Interviewer: This site is a largely helical surface where charged side chains sit among exposed hydrophobic ones, so a binder has to cover the greasy patches without stranding the charges. The target is an actinomycete acetoacetyl-CoA synthetase, possibly just one domain, and the binder is an antibody Fv.

The target sequence is: MEELKEIAEALVVGIEQDGGHYWMPLFVTTTDGTDVDDVLREKIRNAIRHGASPRHVPDEIIQAPGIPHTRTGKKLEVPVKRLLRGDAPDTVVDPGSVDRPELIDWYARIGAAHRTRRGIALGSAPSRSATRHDERALQ

The starting design is: VH: EVQLLESGGGLVQPGGSLRLSCAASGFTFSFSLTSWVRQAPGKGLEWVSAINGNGSNTYYADSVKGRFTISRDNSKNTLYLQMNSLRAEDTAVYYCAKLSYKSSYWGQGTLVTVSS VL: DIQMTQSPSSLSASVGDRVTITCRASQSVLLLLNWYQQKPGKAPKLLIYAAFALASGVPSRFSGSGSGTDFTLTISSLQPEDFATYYCQQDLNYDSITFGQGTKVEIK

Here is the predicted structure of the unmutated complex.
């Protein structure tokens, strides 16, 4: 994944979803501000497919403004997983322990967007306030 | 309670300079990305610039790149916008904003008028 | 930059009407689309985030829909306090935040 010259950092996370489904986004940053387009996405998919296996190809490849780290430089994989699942940001990580604490908000927004998209596709009611979804949550 | 208070607006001639300030309180300023958003009279909202919590990343709309500089002083909880080479089309109310995950906080705005 | 185009630019409606405002992005913004309400002389107020989710304190008559490039804000039964200008806004990345041009909702 990080062996491509266009990619500065990468973080893959696996998120268990309702109904036993699994969502595996790959977040990437680029080395020169290059946009992640469909050509680069397919290049990344091919590198994973041939370097590991087709089963490791991520469900989505998302260009991120950054990958959060501890102050000692470790990637914050578990906090990112929790944010993407919808855990409240203030329960996930102490912002003082993160190199770029504003990224916490960005990953929370990505998680909210994914959950909303998933809820529409499955017809399930998320805990967030949409009138249609609130009515279904009464079950 | 989150509060944002802009100051430094006024009348300035084309080609002139002006520095806006935004005093922040009610949140940990150094953890937050903060933005400037402007609105020309009778027109819509236009995002201008943003800066991350520690100041290491700055972002600019193409319309202001090279002329405006965003900065912050975390010891004073203050956001700044240095505006140089001002043009008539920069005339607007300038808002300081914290645009978060599921909330937004805005100041009252400060008017900048660029006119000869 | 990702351009956001709202339709209509303005509309006139009566209290109790169903109002629909559309927003189109020049490229996919996933679901990272927000809706703001602004009244004259006031700062904007967040109504909807992540295309669908109501911000705190926002009445349930507001709803959002759409994904990718095409989005809709709906007010199911217009109230007197809903006469305002509405903006869509995308924030997919911090280096390219853009607003739609606005839709003014006026009393008929």
């Amino acid at each position: 994944m990080e062996e491509l010259k266009e990619i500065a950092e990468a973080l893959v996370v696996g998120i268990e979803q309702d109904g036993g489904h699994y969502w595996m986004p790959l977040f990437v940053t680029t080395t020169d501000g290059t946009d992640v387009d469909d050509v680069l996405r397919e290049k990344i998919r091919n590198a994973i497919r041939h370097g590991a296996s087709p089963r490791h190809v991520p469900d989505e490849i998302i260009q991120a403004p950054g990958i959060p780290h501890t102050r000692t430089g470790k990637k914050l994989e578990v906090p990112v997983k929790r944010l993407l699942r919808g855990d409240a940001p203030d329960t996930v990580v102490d912002p003082g322990s993160v190199d770029r604490p504003e990224l916490i908000d960005w990953y929370a927004r990505i998680g909210a967007a994914h959950r909303t998209r998933r809820g529409i596709a499955l017809g399930s009611a998320p805990s967030r306030s949409a009138t249609r979804h609130d009515e279904r949550a009464l079950q | 309670e989150v509060q944002l208070l802009e100051s430094g607006g006024g009348l300035v001639q084309p080609g002139g300079s002006l520095r806006l300030s935004c005093a922040a309180s009610g949140f940990t300023f150094s953890f937050s990305l903060t933005s400037w958003v402007r609105q020309a009279p009778g027109k819509g909202l236009e995002w201008v610039s943003a800066i991350n919590g520690n100041g290491s990343n700055t972002y600019y709309a193409d319309s202001v790149k090279g002329r405006f500089t965003i900065s912050r002083d975390n010891s004073k909880n203050t956001l700044y916008l240095q505006m140089n080479s001002l043009r008539a089309e920069d005339t607007a109310v300038y808002y300081c904003a914290k645009l978060s995950y599921k909330s937004s906080y805005w100041g009252q705005g400060t008017l900048v008028t660029v006119s000869s | 930059d990702i351009q956001m185009t709202q339709s209509p630019s303005s509309l006139s409606a009566s209290v109790g009407d169903r109002v629909t405002i559309t927003c189109r992005a020049s490229q996919s913004v996933l679901l990272l689309l927000n809706w703001y309400q602004q009244k004259p002389g006031k700062a904007p107020k967040l109504l909807i985030y992540a295309a669908f989710a109501l911000a705190s304190g926002v009445p349930s008559r507001f709803s959002g829909s759409g994904s990718g490039t095409d989005f809709t804000l709906t007010i199911s039964s217009l109230q007197p306090e809903d006469f305002a200008t509405y903006y869509c806004q995308q924030d997919l990345n911090y280096d390219s935040i853009t607003f739609g041009q606005g839709t003014k909702v006026e009393i008929k």

Designer: Every structure and binding outcome here comes from computation, with nothing measured. Numbering runs sequentially along each chain. Binder residues carry VH or VL, and the others belong to the target.

Interviewer: Take VL Leu92Val, in CDR-L3, where the leucine's backbone hydrogen-bonds to Trp106. I claim this mutant and the starting design are predicted to bind about equally. True or false?

Designer: False; the mutant is predicted to bind better and becomes the running best. The backbone bond remains, so the contacts don't explain the gain. A smaller, beta-branched side chain may help the loop hold its shape.

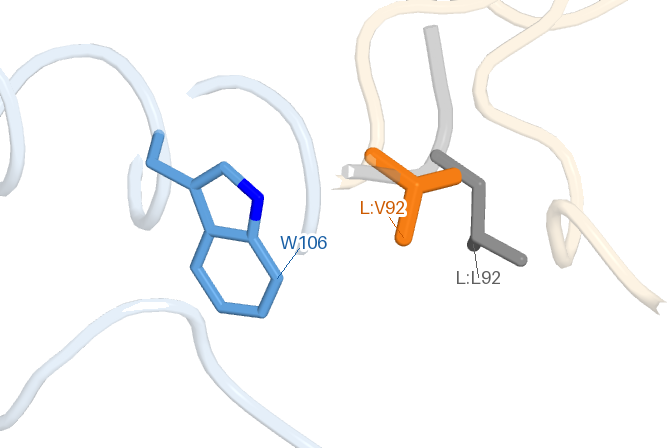
VL Leu92Val beside Trp106, with the old side chain gray, the new one orange and target residues blue. In every panel, a dashed line is a polar contact in that particular model; the text goes by what most predictions agree on, which may be fewer bonds.

Interviewer: In the same loop, VL Tyr94 lies against Glu102, Trp106 and Arg109 and hydrogen-bonds to the Glu102 backbone. Describe the change in predicted affinity from VL Tyr94Val.

Designer: It falls, and we keep tyrosine. The mutant has no reliable modelled pose, but valine is probably too short to cover the surface the ring does.

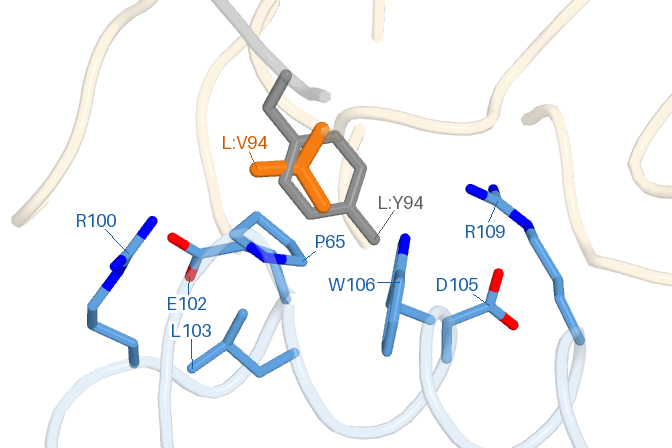
VL Tyr94Val with target residues including Glu102, Trp106 and Arg109.

Interviewer: VL Leu31, in CDR-L1, rests on Ala113 and Arg117. What is the expected outcome of VL Leu31Ile?

Designer: Probably much diminished binding, so leucine stays. The complex can't be modelled with confidence. These residues are isomers, which suggests shape is the trouble: isoleucine branches right beside the backbone.

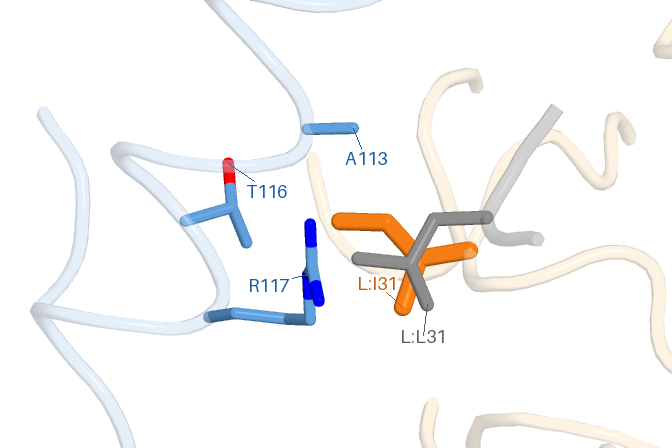
VL Leu31Ile near Ala113, Thr116 and Arg117.

Interviewer: VH Lys102, in CDR-H3, has no consistent contact with the target. Does VH Lys102Tyr weaken predicted binding?

Designer: Yes, greatly, and it is dropped. No dependable pose emerges, and there is no lost lysine contact to blame. Perhaps the bulky ring disturbs the loop.

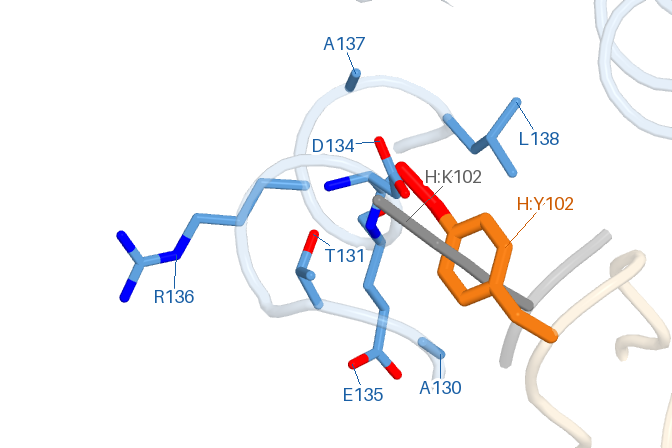
VH Lys102Tyr with target residues including Asp134, Glu135 and Arg136.

Interviewer: VH Gly53, in CDR-H2, just grazes Pro101. True or false: VH Gly53Ser and the running best bind about equally in the predictions?

Designer: False; the mutant is predicted to bind better, and we carry it forward. Serine also only brushes Pro101, so any benefit may be indirect, such as a less flexible loop.

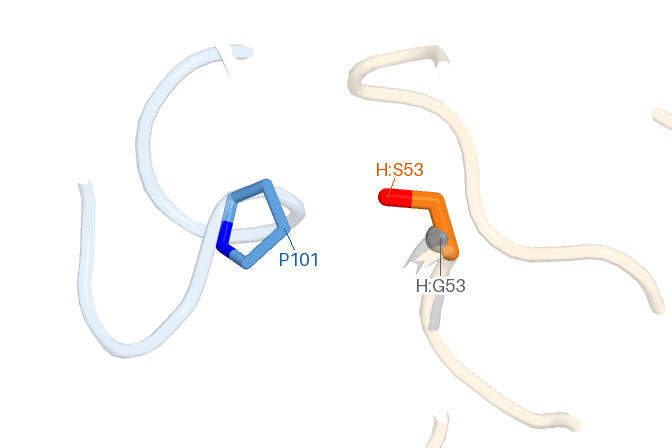
VH Gly53Ser next to Pro101.

Interviewer: VH Ser100, in CDR-H3, makes glancing contact with Asp105 and Arg109. How does predicted affinity change with VH Ser100Phe?

Designer: It falls, so serine stays. The ring reaches Pro89 and Asp105, and VH Asn57 gains a hydrogen bond to Glu102. However, Arg109 loses its backbone bond from VH Leu99 and its packing with VL Asp91, while VH Tyr101 stops packing against Asp105. The ring may cost its neighbours more than it adds.

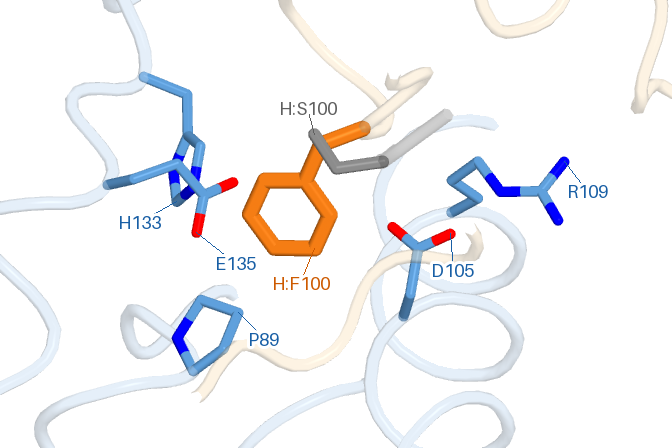
VH Ser100Phe with target residues including Pro89, Asp105 and Arg109.

Interviewer: Consider VH Tyr59Phe with VL Phe52Tyr/Tyr94Asp. VH Tyr59 hydrogen-bonds to Arg100 and Glu102, VL Phe52 covers Thr116 and Ile120, and VL Tyr94 both packs and hydrogen-bonds with Glu102 and Trp106. What is the expected outcome?

Designer: Probably far poorer binding, with no trustworthy pose, and none of them is kept. Removing the VH Tyr59 hydroxyl could hurt, as could putting a carboxylate near Glu102, but this mutant can't separate the causes.

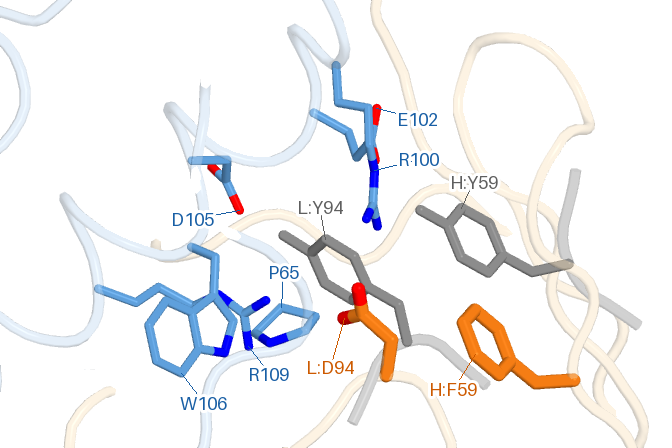
VL Tyr94Asp and VH Tyr59Phe with target residues including Arg100, Glu102 and Trp106.

Interviewer: Back to VL Leu31, still against Ala113 and Arg117. Does VL Leu31Trp weaken predicted binding?

Designer: No, it looks unaffected, and the running best stands. Tryptophan touches the same residues. VL Tyr94 gains a hydrogen bond to Arg109 as VH Leu99 loses one, and VL Ala50 and VL Phe52 let go of Ala112 and Ile120, respectively. Since a large ring is tolerated, isoleucine's problem seems to be branching rather than bulk.

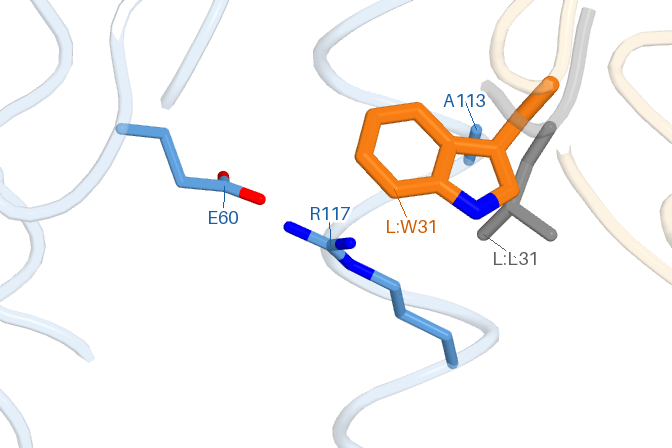
VL Leu31Trp near Glu60, Ala113 and Arg117.

Interviewer: Now VL Leu31Trp/Ala53Asn/Tyr94Phe. The leucine meets Ala113 and Arg117, the alanine skims Thr116, and the tyrosine packs and hydrogen-bonds with Glu102 and Trp106. I claim predicted binding about equals that of the running best. True or false?

Designer: False; it is predicted to bind better and becomes the running best. VL Trp31 additionally reaches Ile62 and Ile110. VL Asn53 meets Ala112 and hydrogen-bonds to Thr116, and VL Phe94 nestles among Pro65, Glu102, Leu103 and Trp106. VL Leu30 picks up Ile62 and Trp106, and VH Asn57 bonds to Glu102, though some contacts with Arg109 and Ala112 disappear elsewhere. Broader hydrophobic coverage and new polar bonds plausibly help, but no single substitution can take the credit.

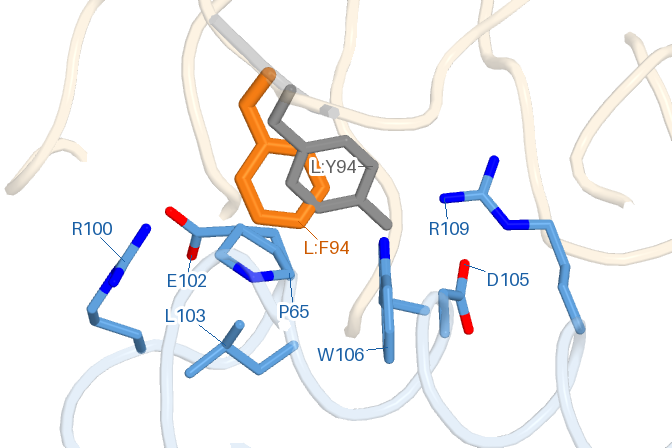
VL Tyr94Phe with target residues including Pro65, Glu102, Leu103 and Trp106.

Interviewer: VH Lys102 still has no stable partner on the target. Describe the change in predicted affinity from VH Lys102Ser.

Designer: It holds steady, and lysine stays. Serine finds no lasting contact either, though VH Ser32 gains a backbone bond to Asp105. The positive charge seems dispensable, which points to the tyrosine itself as the earlier problem.

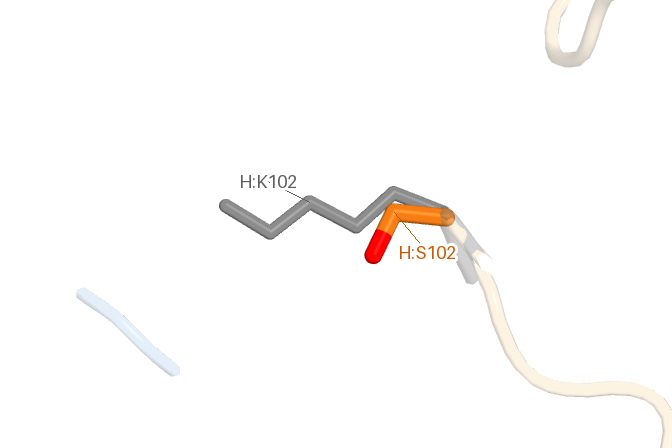
VH Lys102Ser, with no target residue near enough to draw.

Interviewer: Its neighbour VH Tyr101 lies against Pro89, Asp105, Ala108 and Arg109, with a backbone bond to Asp105. What is the expected outcome of VH Tyr101Lys?

Designer: Probably unchanged binding, so we keep tyrosine. Lysine makes no persistent contact, while VH Ser100 now leans on Arg109. That may compensate, or the ring may contribute less than its contacts suggest.

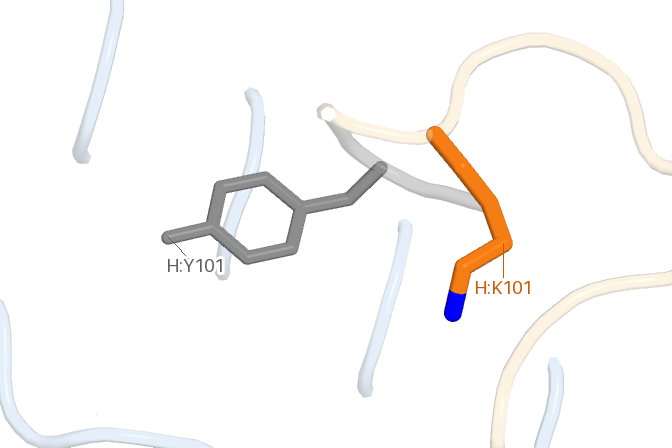
VH Tyr101Lys with the old binder overlaid on the new pose and no target residue near enough to draw.

Interviewer: In this running best, VH Ser100 only brushes Asp105. Does VH Ser100Phe weaken predicted binding here?

Designer: No, this time it looks unaffected, and it isn't adopted. The ring again meets Pro89 and Asp105, and VH Tyr101 again gives up packing on Asp105. The Arg109 contacts it disrupted before are already gone, which may be why it now costs nothing.

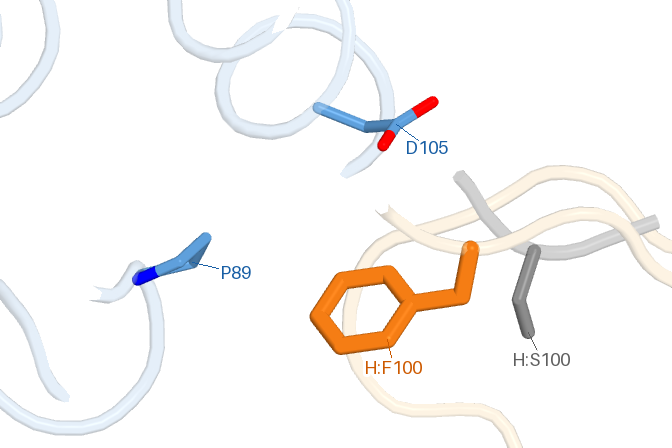
VH Ser100Phe beside Pro89 and Asp105.

Interviewer: VH Tyr59, in CDR-H2, hydrogen-bonds to Glu102. True or false: VH Tyr59Gln and the running best are predicted to bind about equally?

Designer: False; the mutant is predicted to bind far worse, and tyrosine stays. Glutamine holds no steady contact. VH Ser53 picks up a bond to Glu102, VH Leu99 meets Arg109, and VH Phe31 trades Pro89, Asp90 and Val93 for Gly96. The rigid ring probably places its hydroxyl where a shorter, flexible amide can't reach.

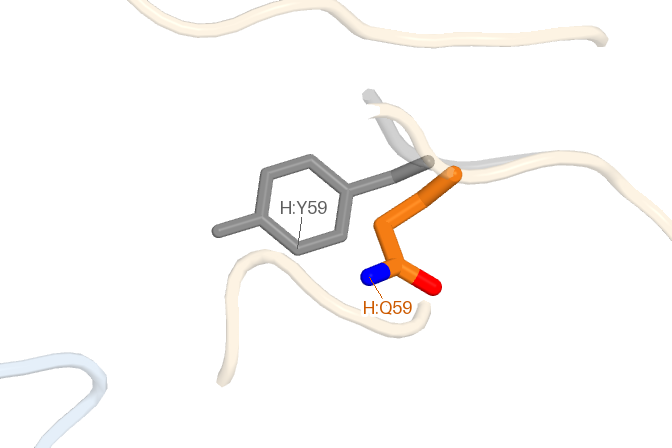
VH Tyr59Gln with the old binder overlaid on the new pose and no target residue near enough to draw.

Interviewer: VL Ala50, in CDR-L2, sits against Arg109 and Ala113. What happens to predicted affinity with VL Ala50Ile?

Designer: It falls, so alanine stays. Isoleucine touches the same residues, but VH Tyr101 stops packing on Pro89 and Asp105, and VL Leu30 leaves Trp106. Extra bulk may wedge the binder away from the helix.

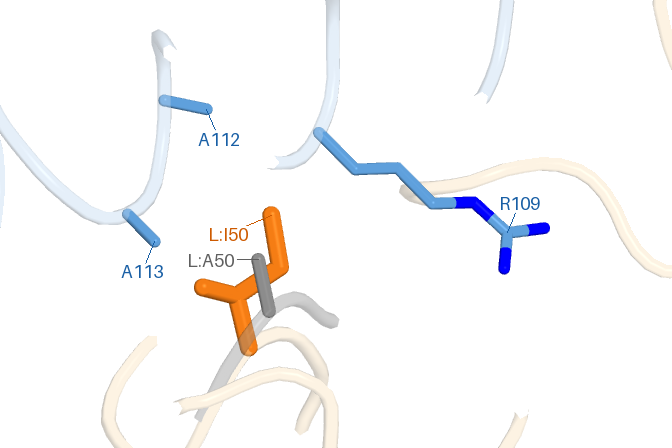
VL Ala50Ile near Arg109, Ala112 and Ala113.

Interviewer: Nearby, VL Phe52 spans Ala113, Thr116 and Arg117. What is the expected outcome of VL Phe52Val?

Designer: Probably diminished binding, and we keep phenylalanine. Valine reaches only Thr116, apparently being too small to lie along successive turns of the helix.

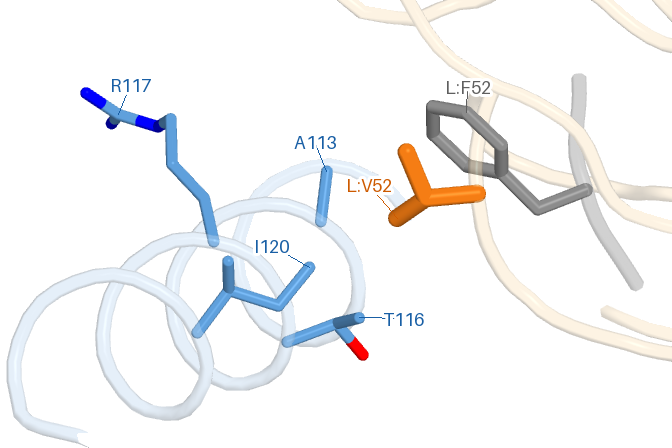
VL Phe52Val with Ala113, Thr116, Arg117 and Ile120.

Interviewer: VL Phe94 is surrounded by Pro65, Glu102, Leu103 and Trp106. Does VL Phe94Trp weaken predicted binding?

Designer: No, it looks unaffected, and phenylalanine stays. Tryptophan keeps those partners, so either ring seems to suit the patch, although the pose shifts. VH Ser53 engages Pro101 and Glu102, and VH Phe31 again trades Pro89, Asp90 and Val93 for Gly96. That trade is tolerated here, so it is unlikely to explain the VH Tyr59Gln result alone.

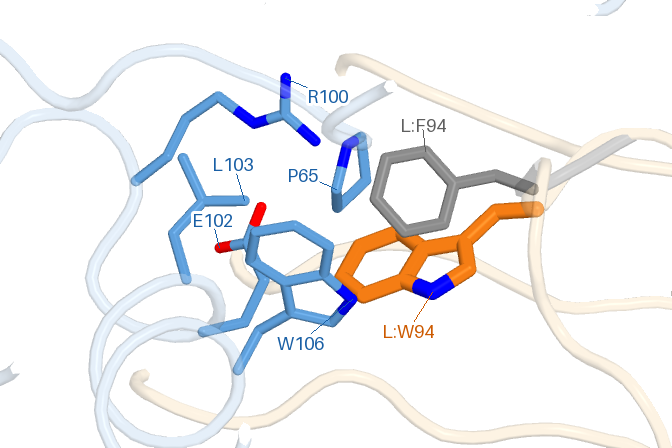
VL Phe94Trp near Pro65, Glu102, Leu103 and Trp106, with the old binder overlaid on the new pose.

Interviewer: Which design is best overall?

Designer: The one with VH Gly53Ser and VL Leu31Trp/Ala53Asn/Leu92Val/Tyr94Phe. It is predicted to bind far better than the start, with a confidently modelled interface.

Its sequence is: VH: EVQLLESGGGLVQPGGSLRLSCAASGFTFSFSLTSWVRQAPGKGLEWVSAINSNGSNTYYADSVKGRFTISRDNSKNTLYLQMNSLRAEDTAVYYCAKLSYKSSYWGQGTLVTVSS VL: DIQMTQSPSSLSASVGDRVTITCRASQSVLWLLNWYQQKPGKAPKLLIYAAFNLASGVPSRFSGSGSGTDFTLTISSLQPEDFATYYCQQDVNFDSITFGQGTKVEIK

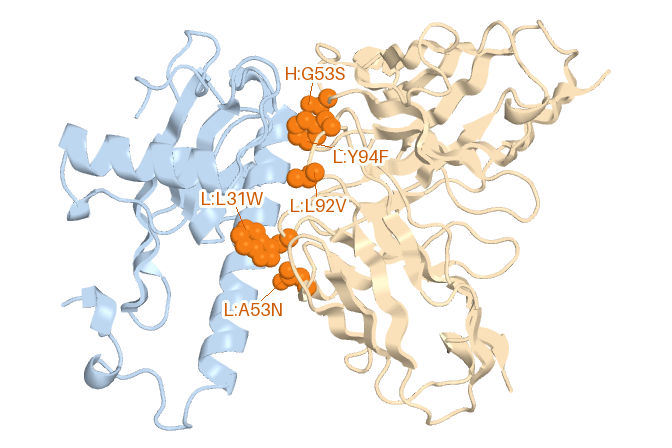
The whole final complex, with the target pale blue, the binder pale orange and side chains that differ from the start as orange spheres.

Interviewer: So what does this target want from a binder?

Designer: The predictions favor polar partners for its charges and broad side chains over its hydrophobic patches. Glu102 takes hydrogen bonds from VH Asn52, VH Asn57 and especially the tyrosine at VH 59, while Arg109 forms a salt bridge with VL Asp91. They favor aromatic rings at VL 94, against Leu103 and Trp106, and at VL 52, against Ala113, Thr116 and Arg117. They also favor a small residue at VL 50, valine at VL 92 and serine at VH 53. Tryptophan at VL 31 and asparagine at VL 53 are favored only as part of a set with VL Phe94.

The models argue against valine in place of the rings at VL 52 and VL 94, isoleucine at VL 31 or VL 50, glutamine at VH 59 and tyrosine at VH 102. A ring at VH 100 adds contacts without improving predicted binding, so judge each new contact alongside what its neighbours lose.